Binder replacements against the acetyltransferase HPA2

The target was a Bacillales protein of the group "histone acetyltransferase HPA2 and related acetyltransferases", possibly a single domain.

Target sequence: MKIRVLHESDASLYQELRLQGLQTDAYAFGSTYEREASFSMETMMERVKLSKDKFVLGAFEASGKLAGIVTFVREVGTKTAHKGNVFGMYVSSDMRGKGIGRQLMQG

Starting minibinder, the first baseline: MEESYRIENGYFIATYRHKETGMTLSFRLQYTADPEENLELAEAFMREVMKRLGLPGDWVIVR

Predicted complex (target, then binder):
Amino acid sequence: MKIRVLHESDASLYQELRLQGLQTDAYAFGSTYEREASFSMETMMERVKLSKDKFVLGAFEASGKLAGIVTFVREVGTKTAHKGNVFGMYVSSDMRGKGIGRQLMQG
Amino acid sequence: MEESYRIENGYFIATYRHKETGMTLSFRLQYTADPEENLELAEAFMREVMKRLGLPGDWVIVR
């Protein structure tokens, strides 16, 4: 599994993974499938846009499929920007051929 | 592991502080499916975040 920063060009993959999670694990999200499914691609591009104060990491399978995400946001409005928050992790467990899923079946 | 995370209401929770700069990182990561799978990936994400911040050196858990 390879981890890299998402860019605006990854917006559709990002949305797809979040929608998958909202369908299967909605209890773990603060949003709804209907709300996020209605977002324009421009809105999704802004959500993944890299900046000094925010970035989204994606975990990619060897196939190139986006299997996991997490968000970093630096706090603003303080005397120093020495605080960051990492949140919004989701990992797909339904991908066929994934090592994580195969490991669970073997245990 | 000398330091540990905790799990609270479906979240992986940990806070780290960079010793040299005092930067803090608060991890509040919802998890799904198998917690063991999420923990392995959460650790990988944490390492990548620290790398992307350009803060080499020691990070210590504060919570």
């Amino acid at each position: 599994m390879k981890i890299r920063v998402l860019h605006e060009s990854d917006a559709s993959l990002y949305q797809e993974l979040r929608l998958q999670g909202l369908q299967t694990d909605a209890y773990a999200f603060g949003s709804t499938y209907e709300r996020e499914a209605s977002f324009s691609m421009e809105t999704m591009m802004e959500r993944v846009k890299l900046s000094k104060d925010k970035f989204v990491l994606g975990a990619f399978e060897a196939s190139g499929k986006l299997a996991g995400i997490v968000t970093f946001v630096r706090e603003v409005g303080t005397k120093t920007a020495h605080k960051g928050n990492v949140f919004g992790m989701y990992v797909s467990s339904d991908m066929r051929g994934k090592g994580i899923g195969r490991q669970l079946m073997q245990g | 592991m000398e330091e540990s995370y905790r799990i609270e209401n479906g979240y992986f929770i940990a806070t780290y502080r960079h010793k040299e700069t005092g930067m803090t990182l608060s991890f509040r990561l919802q998890y799904t499916a198998d917690p063991e799978e999420n923990l392995e990936l959460a650790e990988a994400f944490m390492r990548e975040v620290m790398k992307r911040l350009g803060l080499p050196g020691d990070w210590v858990i504060v919570r």

All structures and binding effects described here were predicted by computation, not measured.

1. The first mutant was Q30E+K51Q. Binder Q30 had hydrogen-bonded to the backbone of target A28 and M89; K51 had no lasting contact. Predicted binding was weaker, and the baseline stayed. The complex could not be modelled reliably, leaving the cause unclear.

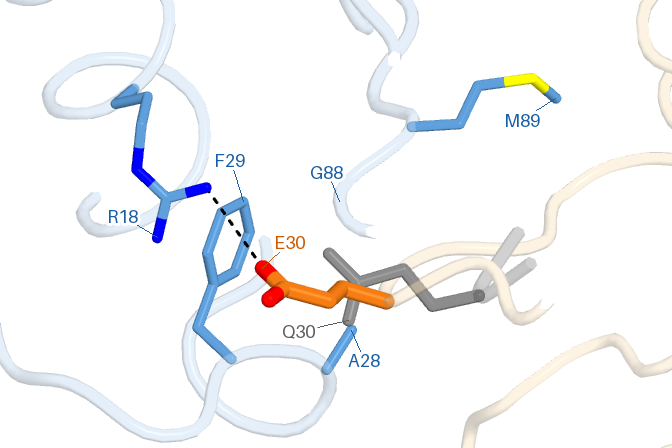
Q30E near target A28 and M89, with the old side chain gray, the new one orange and target residues blue. Here and below, any dashes link polar atoms that lie close in one sampled model; a bond that most other predictions lack is treated as absent in the text.

2. Next came T24I+L29A+L41Q+R52Q. On the binder's third strand, T24 had paired through its backbone with target H82 and G84, and L29 had touched target V86, F87 and M89. On its helix, L41 had met target V91, and R52 target V5 and F55. Predicted affinity increased, making this the baseline. I24 kept the pairing and added target K83, while A29 only grazed M89, which binder F27 and Q41 now reached. Repacking may have helped, though no replacement was isolated.

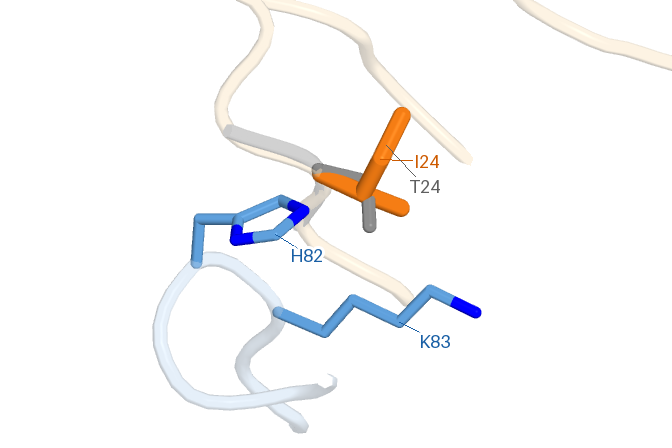
T24I beside target H82 and K83.

3. In M23N+E40Q, binder M23 had rested against target F72, H82 and K83, and helical E40 had formed a salt bridge with target R102. Predicted binding was weaker, so neither was kept. N23 retained only H82, and Q40 shifted to target M105. A short polar side chain probably covered the patch around F72 poorly.

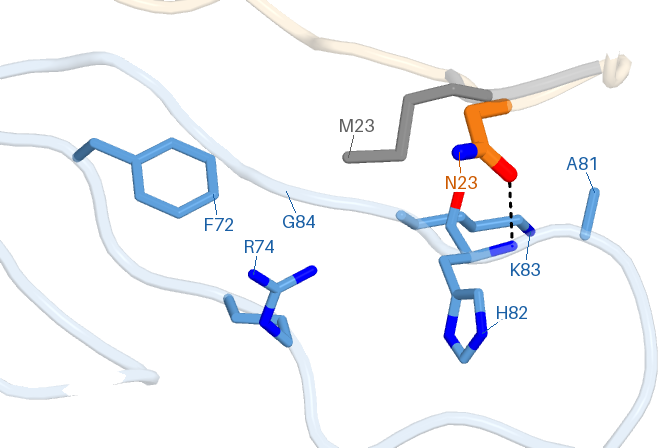
M23N with target F72, H82 and K83.

4. F27N+R28K+E37P+E40L altered both strand and helix. Binder F27 had touched target V86 and M89, R28 had paired with V86, E37 had bonded to target G97's backbone, and E40 had bridged to R102. Predicted affinity decreased, and the baseline stood. K28 preserved the pairing, but M89 coverage, the G97 bond and the salt bridge were lost, any of which might have contributed.

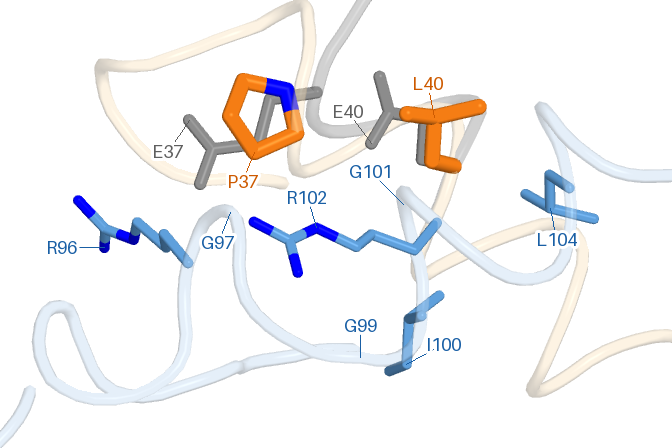
E40L and E37P near target R96, G97, R102 and L104.

5. Q30A+E40V replaced binder Q30, then lying against target A28, and again the partner of target R102. Predicted binding was essentially unchanged, and the baseline remained. A30 still touched A28, while V40 met target G101. The salt bridge thus seemed dispensable, at least in this combination.

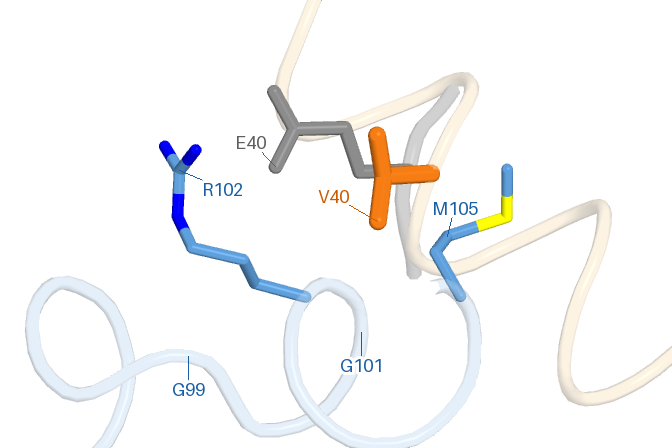
E40V near target G101 and R102.

6. In F12V+E20R+M23F+S26T, binder F12 and E20 had lacked stable contacts, M23 had touched target F72, H82 and K83, and S26 had paired with target G84 and V86. Predicted binding was stronger, and the mutant became the baseline. F23 spread across target R74, H82, K83 and G84, while T26 kept the pairing. The broad ring and threonine's preference for strands were plausible contributors.

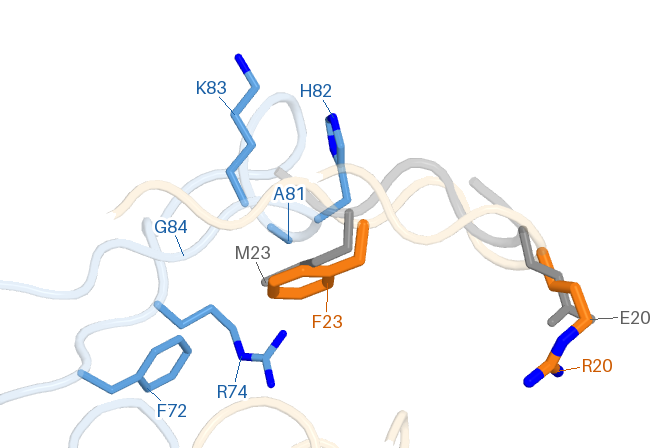
M23F and E20R, with target R74, H82, K83 and G84.

7. R28F+V49F introduced aromatic rings. Binder R28 had paired with target V86, and helical V49 had sat against target F55, F72 and V86. Predicted affinity decreased sharply, and the mutant was dropped. F28 added target N85 and F49 added target L57 and V70, but binder M46 lost V86. Despite the added contacts, the bulk may have strained the fit.

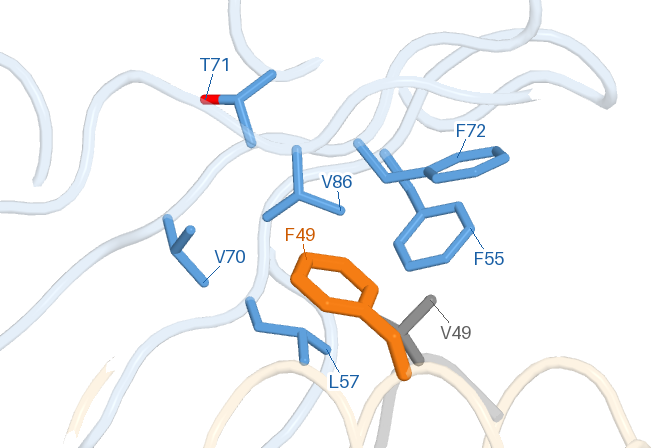
V49F among target F55, L57, V70, F72 and V86.

8. N38A+E48A trimmed the helix, where binder N38 had brushed target M89 and E48 had lain against target I3 and L57. Predicted affinity increased, and both were carried forward. A48 kept I3, binder F23 gained target F72, and binder T32 gained target D25 and Y90. Alanine favors helices, and removing a charge from a greasy surface may also have helped.

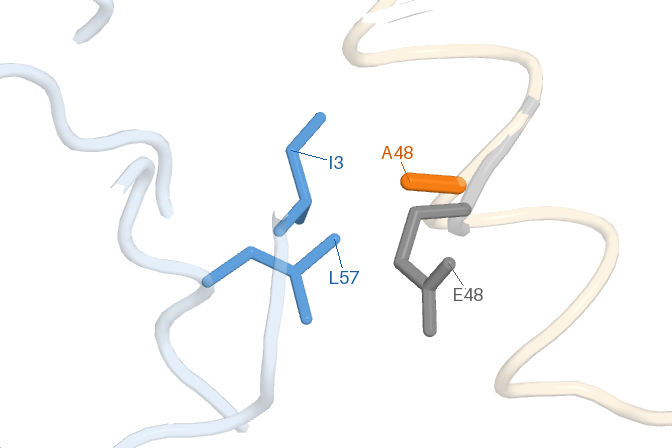
E48A beside target I3 and L57.

9. F23Y+F27V changed the strand's phenylalanines. Binder F23 had covered target F72, R74 and H82 through G84; F27 had covered target V86 and M89. Predicted binding was much weaker, leaving the baseline in place. Y23 hydrogen-bonded to R74 but left F72 and G84, and V27 fell short of M89. The new bond apparently could not repay the lost nonpolar contact.

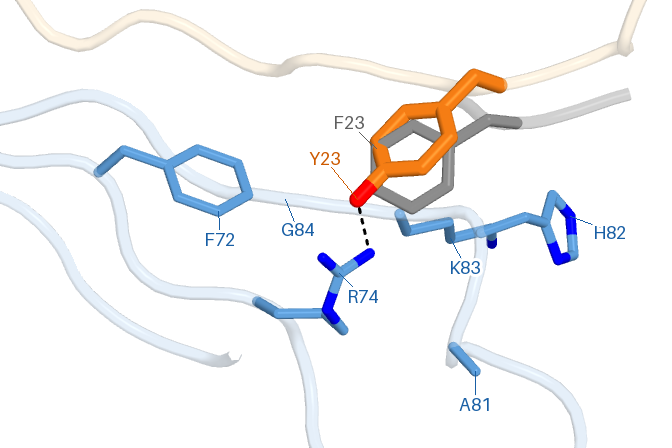
F23Y with target F72, R74, H82 and K83.

10. In Y16L+Q30P+E43A+I61V, binder Q30 had touched target A28 and bonded to target Y27's backbone, E43 had touched target M105, and Y16 and I61 had no regular partners. Predicted binding was stronger, giving a new baseline. P30 stayed against A28, A43 only skimmed M105, and binder R47 bonded to M105's backbone. These small shifts did not clearly explain the gain, but glutamine's hydrogen bond appeared unnecessary.

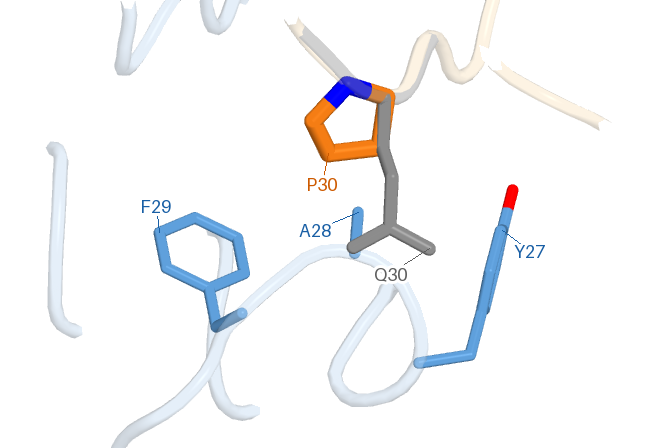
Q30P beside target Y27 and A28.

11. L25Y+M46I+V49F+L53G reworked the binder's hydrophobic face. L25 had touched target F72, G84 and V86; M46, target V86; V49, target F55, L57, F72 and V86; and L53, target F55 and F72. Predicted affinity decreased greatly, and nothing was kept. No dependable binding arrangement emerged. Larger rings may have crowded the cluster, while glycine removed a side chain and could have loosened the helix.

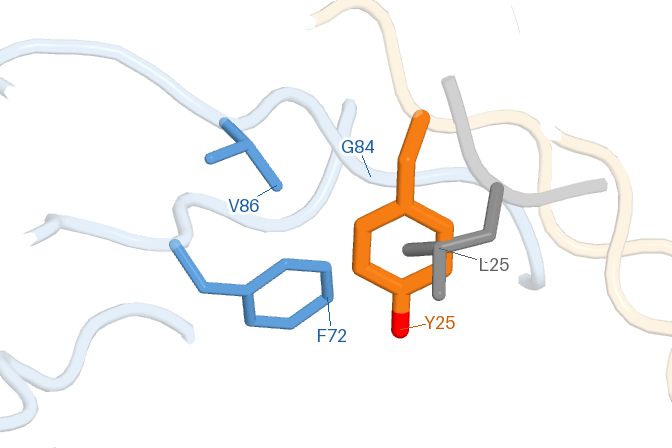
L25Y near target F72, G84 and V86.

12. F45Y+L53Y placed tyrosines on the helix. Binder F45 had nestled among target I3, A59, G68, I69, V70 and M89, and L53 against target F55 and F72. Predicted binding was far weaker, so the baseline held. The binder's placement was uncertain, but burying hydroxyls in such nonpolar surroundings would probably be costly.

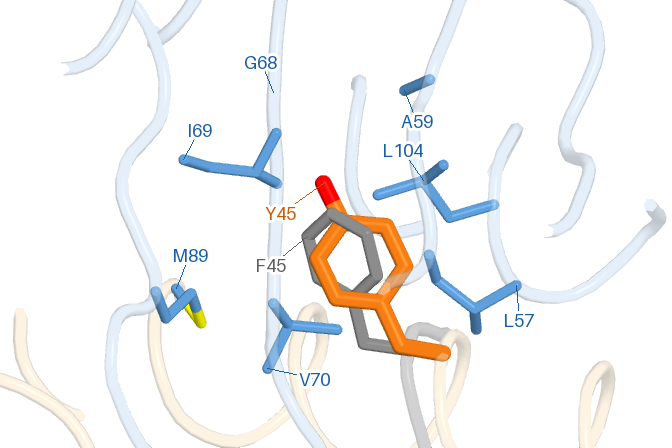
F45Y among target A59, G68, I69, V70 and M89.

13. F27M+R28F returned to the strand, where binder F27 had touched target V86 and M89, and R28 had paired with V86. Predicted affinity decreased steeply, and the mutant was set aside. M27 met target V70, and F28 paired with target I69 instead, suggesting that the binder had slipped to a different strand.

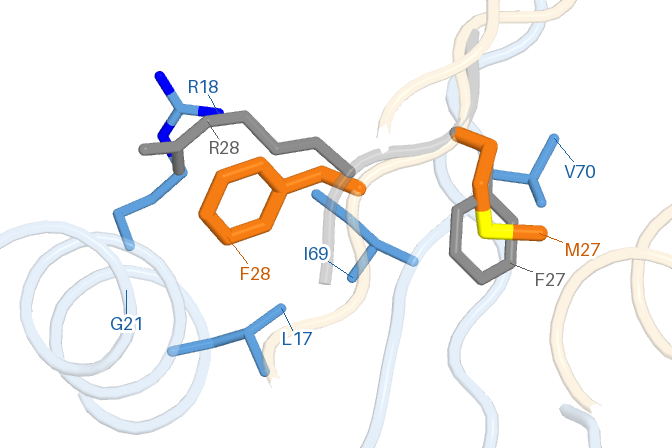
R28F and F27M near target I69 and V70, with the old binder laid onto the new pose.

14. In F23L+T32N+Q41R+F45Y, binder F23 and F45 had occupied the sites just described, loop residue T32 had hydrogen-bonded to target R96, and Q41 had touched target M89 and V91. Predicted binding was much weaker, and the baseline was retained. L23 kept only target H82 and K83, N32 lost R96, and Y45 lost target I3 and A59. R41 brought a positive charge near R96, so repulsion may have compounded the poorer packing.

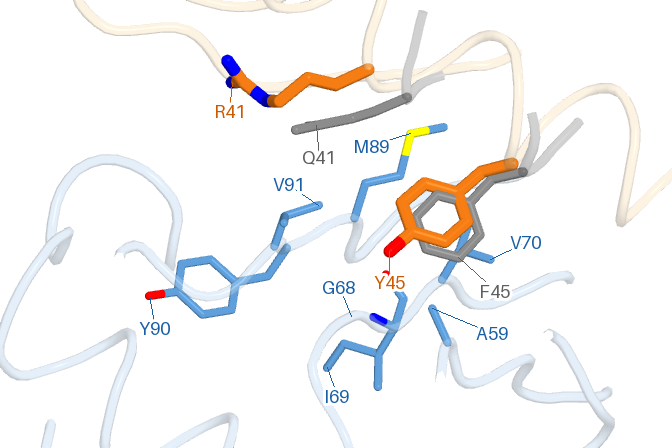
F45Y and Q41R near target V70, M89 and V91.

15. I24K+Y31I+A33R+E37Y followed. Binder I24 had paired with target H82 and G84 and touched K83, Y31 had grazed target Y27 and M89, A33 had grazed target R96, and E37 had bonded to target G97. Predicted affinity decreased markedly, and the baseline stayed. No trustworthy complex was obtained, though positive charges beside K83 and R96 could have been repelled.

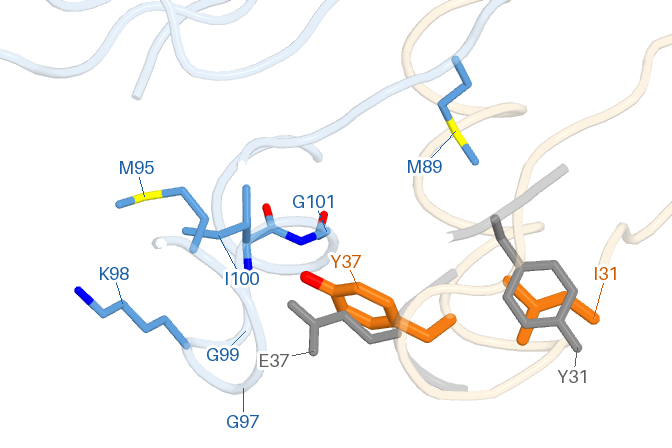
E37Y and Y31I near target M89 and G97, with the mutant laid onto the earlier design's pose.

16. Y5F+R63N changed binder loop residues without persistent target contacts. Predicted binding was stronger, and the mutant became the baseline. Neither new residue engaged the target steadily; binder F27 gained target V70, while some helix contacts lapsed. The contacts offered no clear explanation.

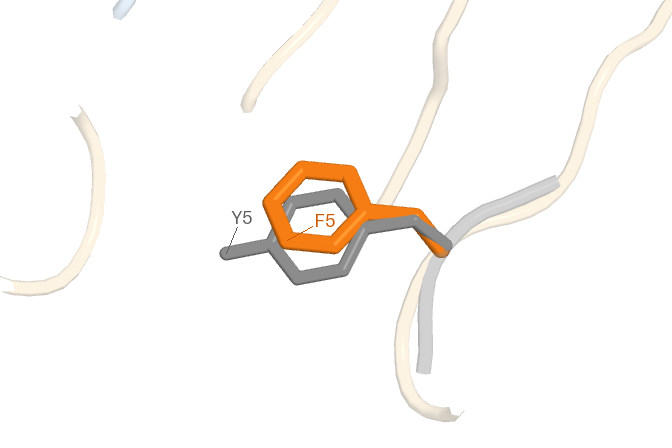
Y5F, with no target residue close enough to be drawn.

That mutant was the best overall, combining the replacements from mutants 2, 6, 8, 10 and 16. Its interface was modelled confidently, and its predicted binding was far stronger than that of the starting design.

Final sequence: MEESFRIENGYVIATLRHKRTGFILTFRAPYTADPEEALEQAAAFMRAVMKQLGLPGDWVVVN

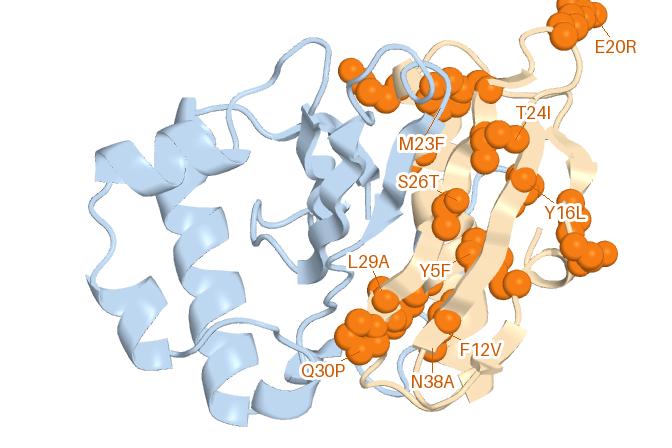
The final complex, with the target pale blue, the binder pale orange and side chains differing from the start as orange spheres.

The predictions favored a binder strand whose backbone at I24, T26 and R28 paired with target H82, G84 and V86. Alongside it, they favored phenylalanine at binder 23 and 27, the first covering target F72 and H82, the second V70, V86 and M89. Binder F45 filled the nonpolar pocket around target A59 and V70, while moderately sized aliphatics at binder L25, V49 and L53 covered the surface formed by target F55, F72 and V86. At the edges, binder T32 and E37 supplied hydrogen bonds to target R96 and G97, alanine suited binder 38 and 48, and proline was accepted at 30.

The predictions disfavored mutants with smaller side chains at binder 23 or 27, tyrosine at 23 or 45, phenylalanine at 28 or 49, or new positive charges near target K83 and R96. Because replacements always came in groups, these preferences remained inferences about individual positions.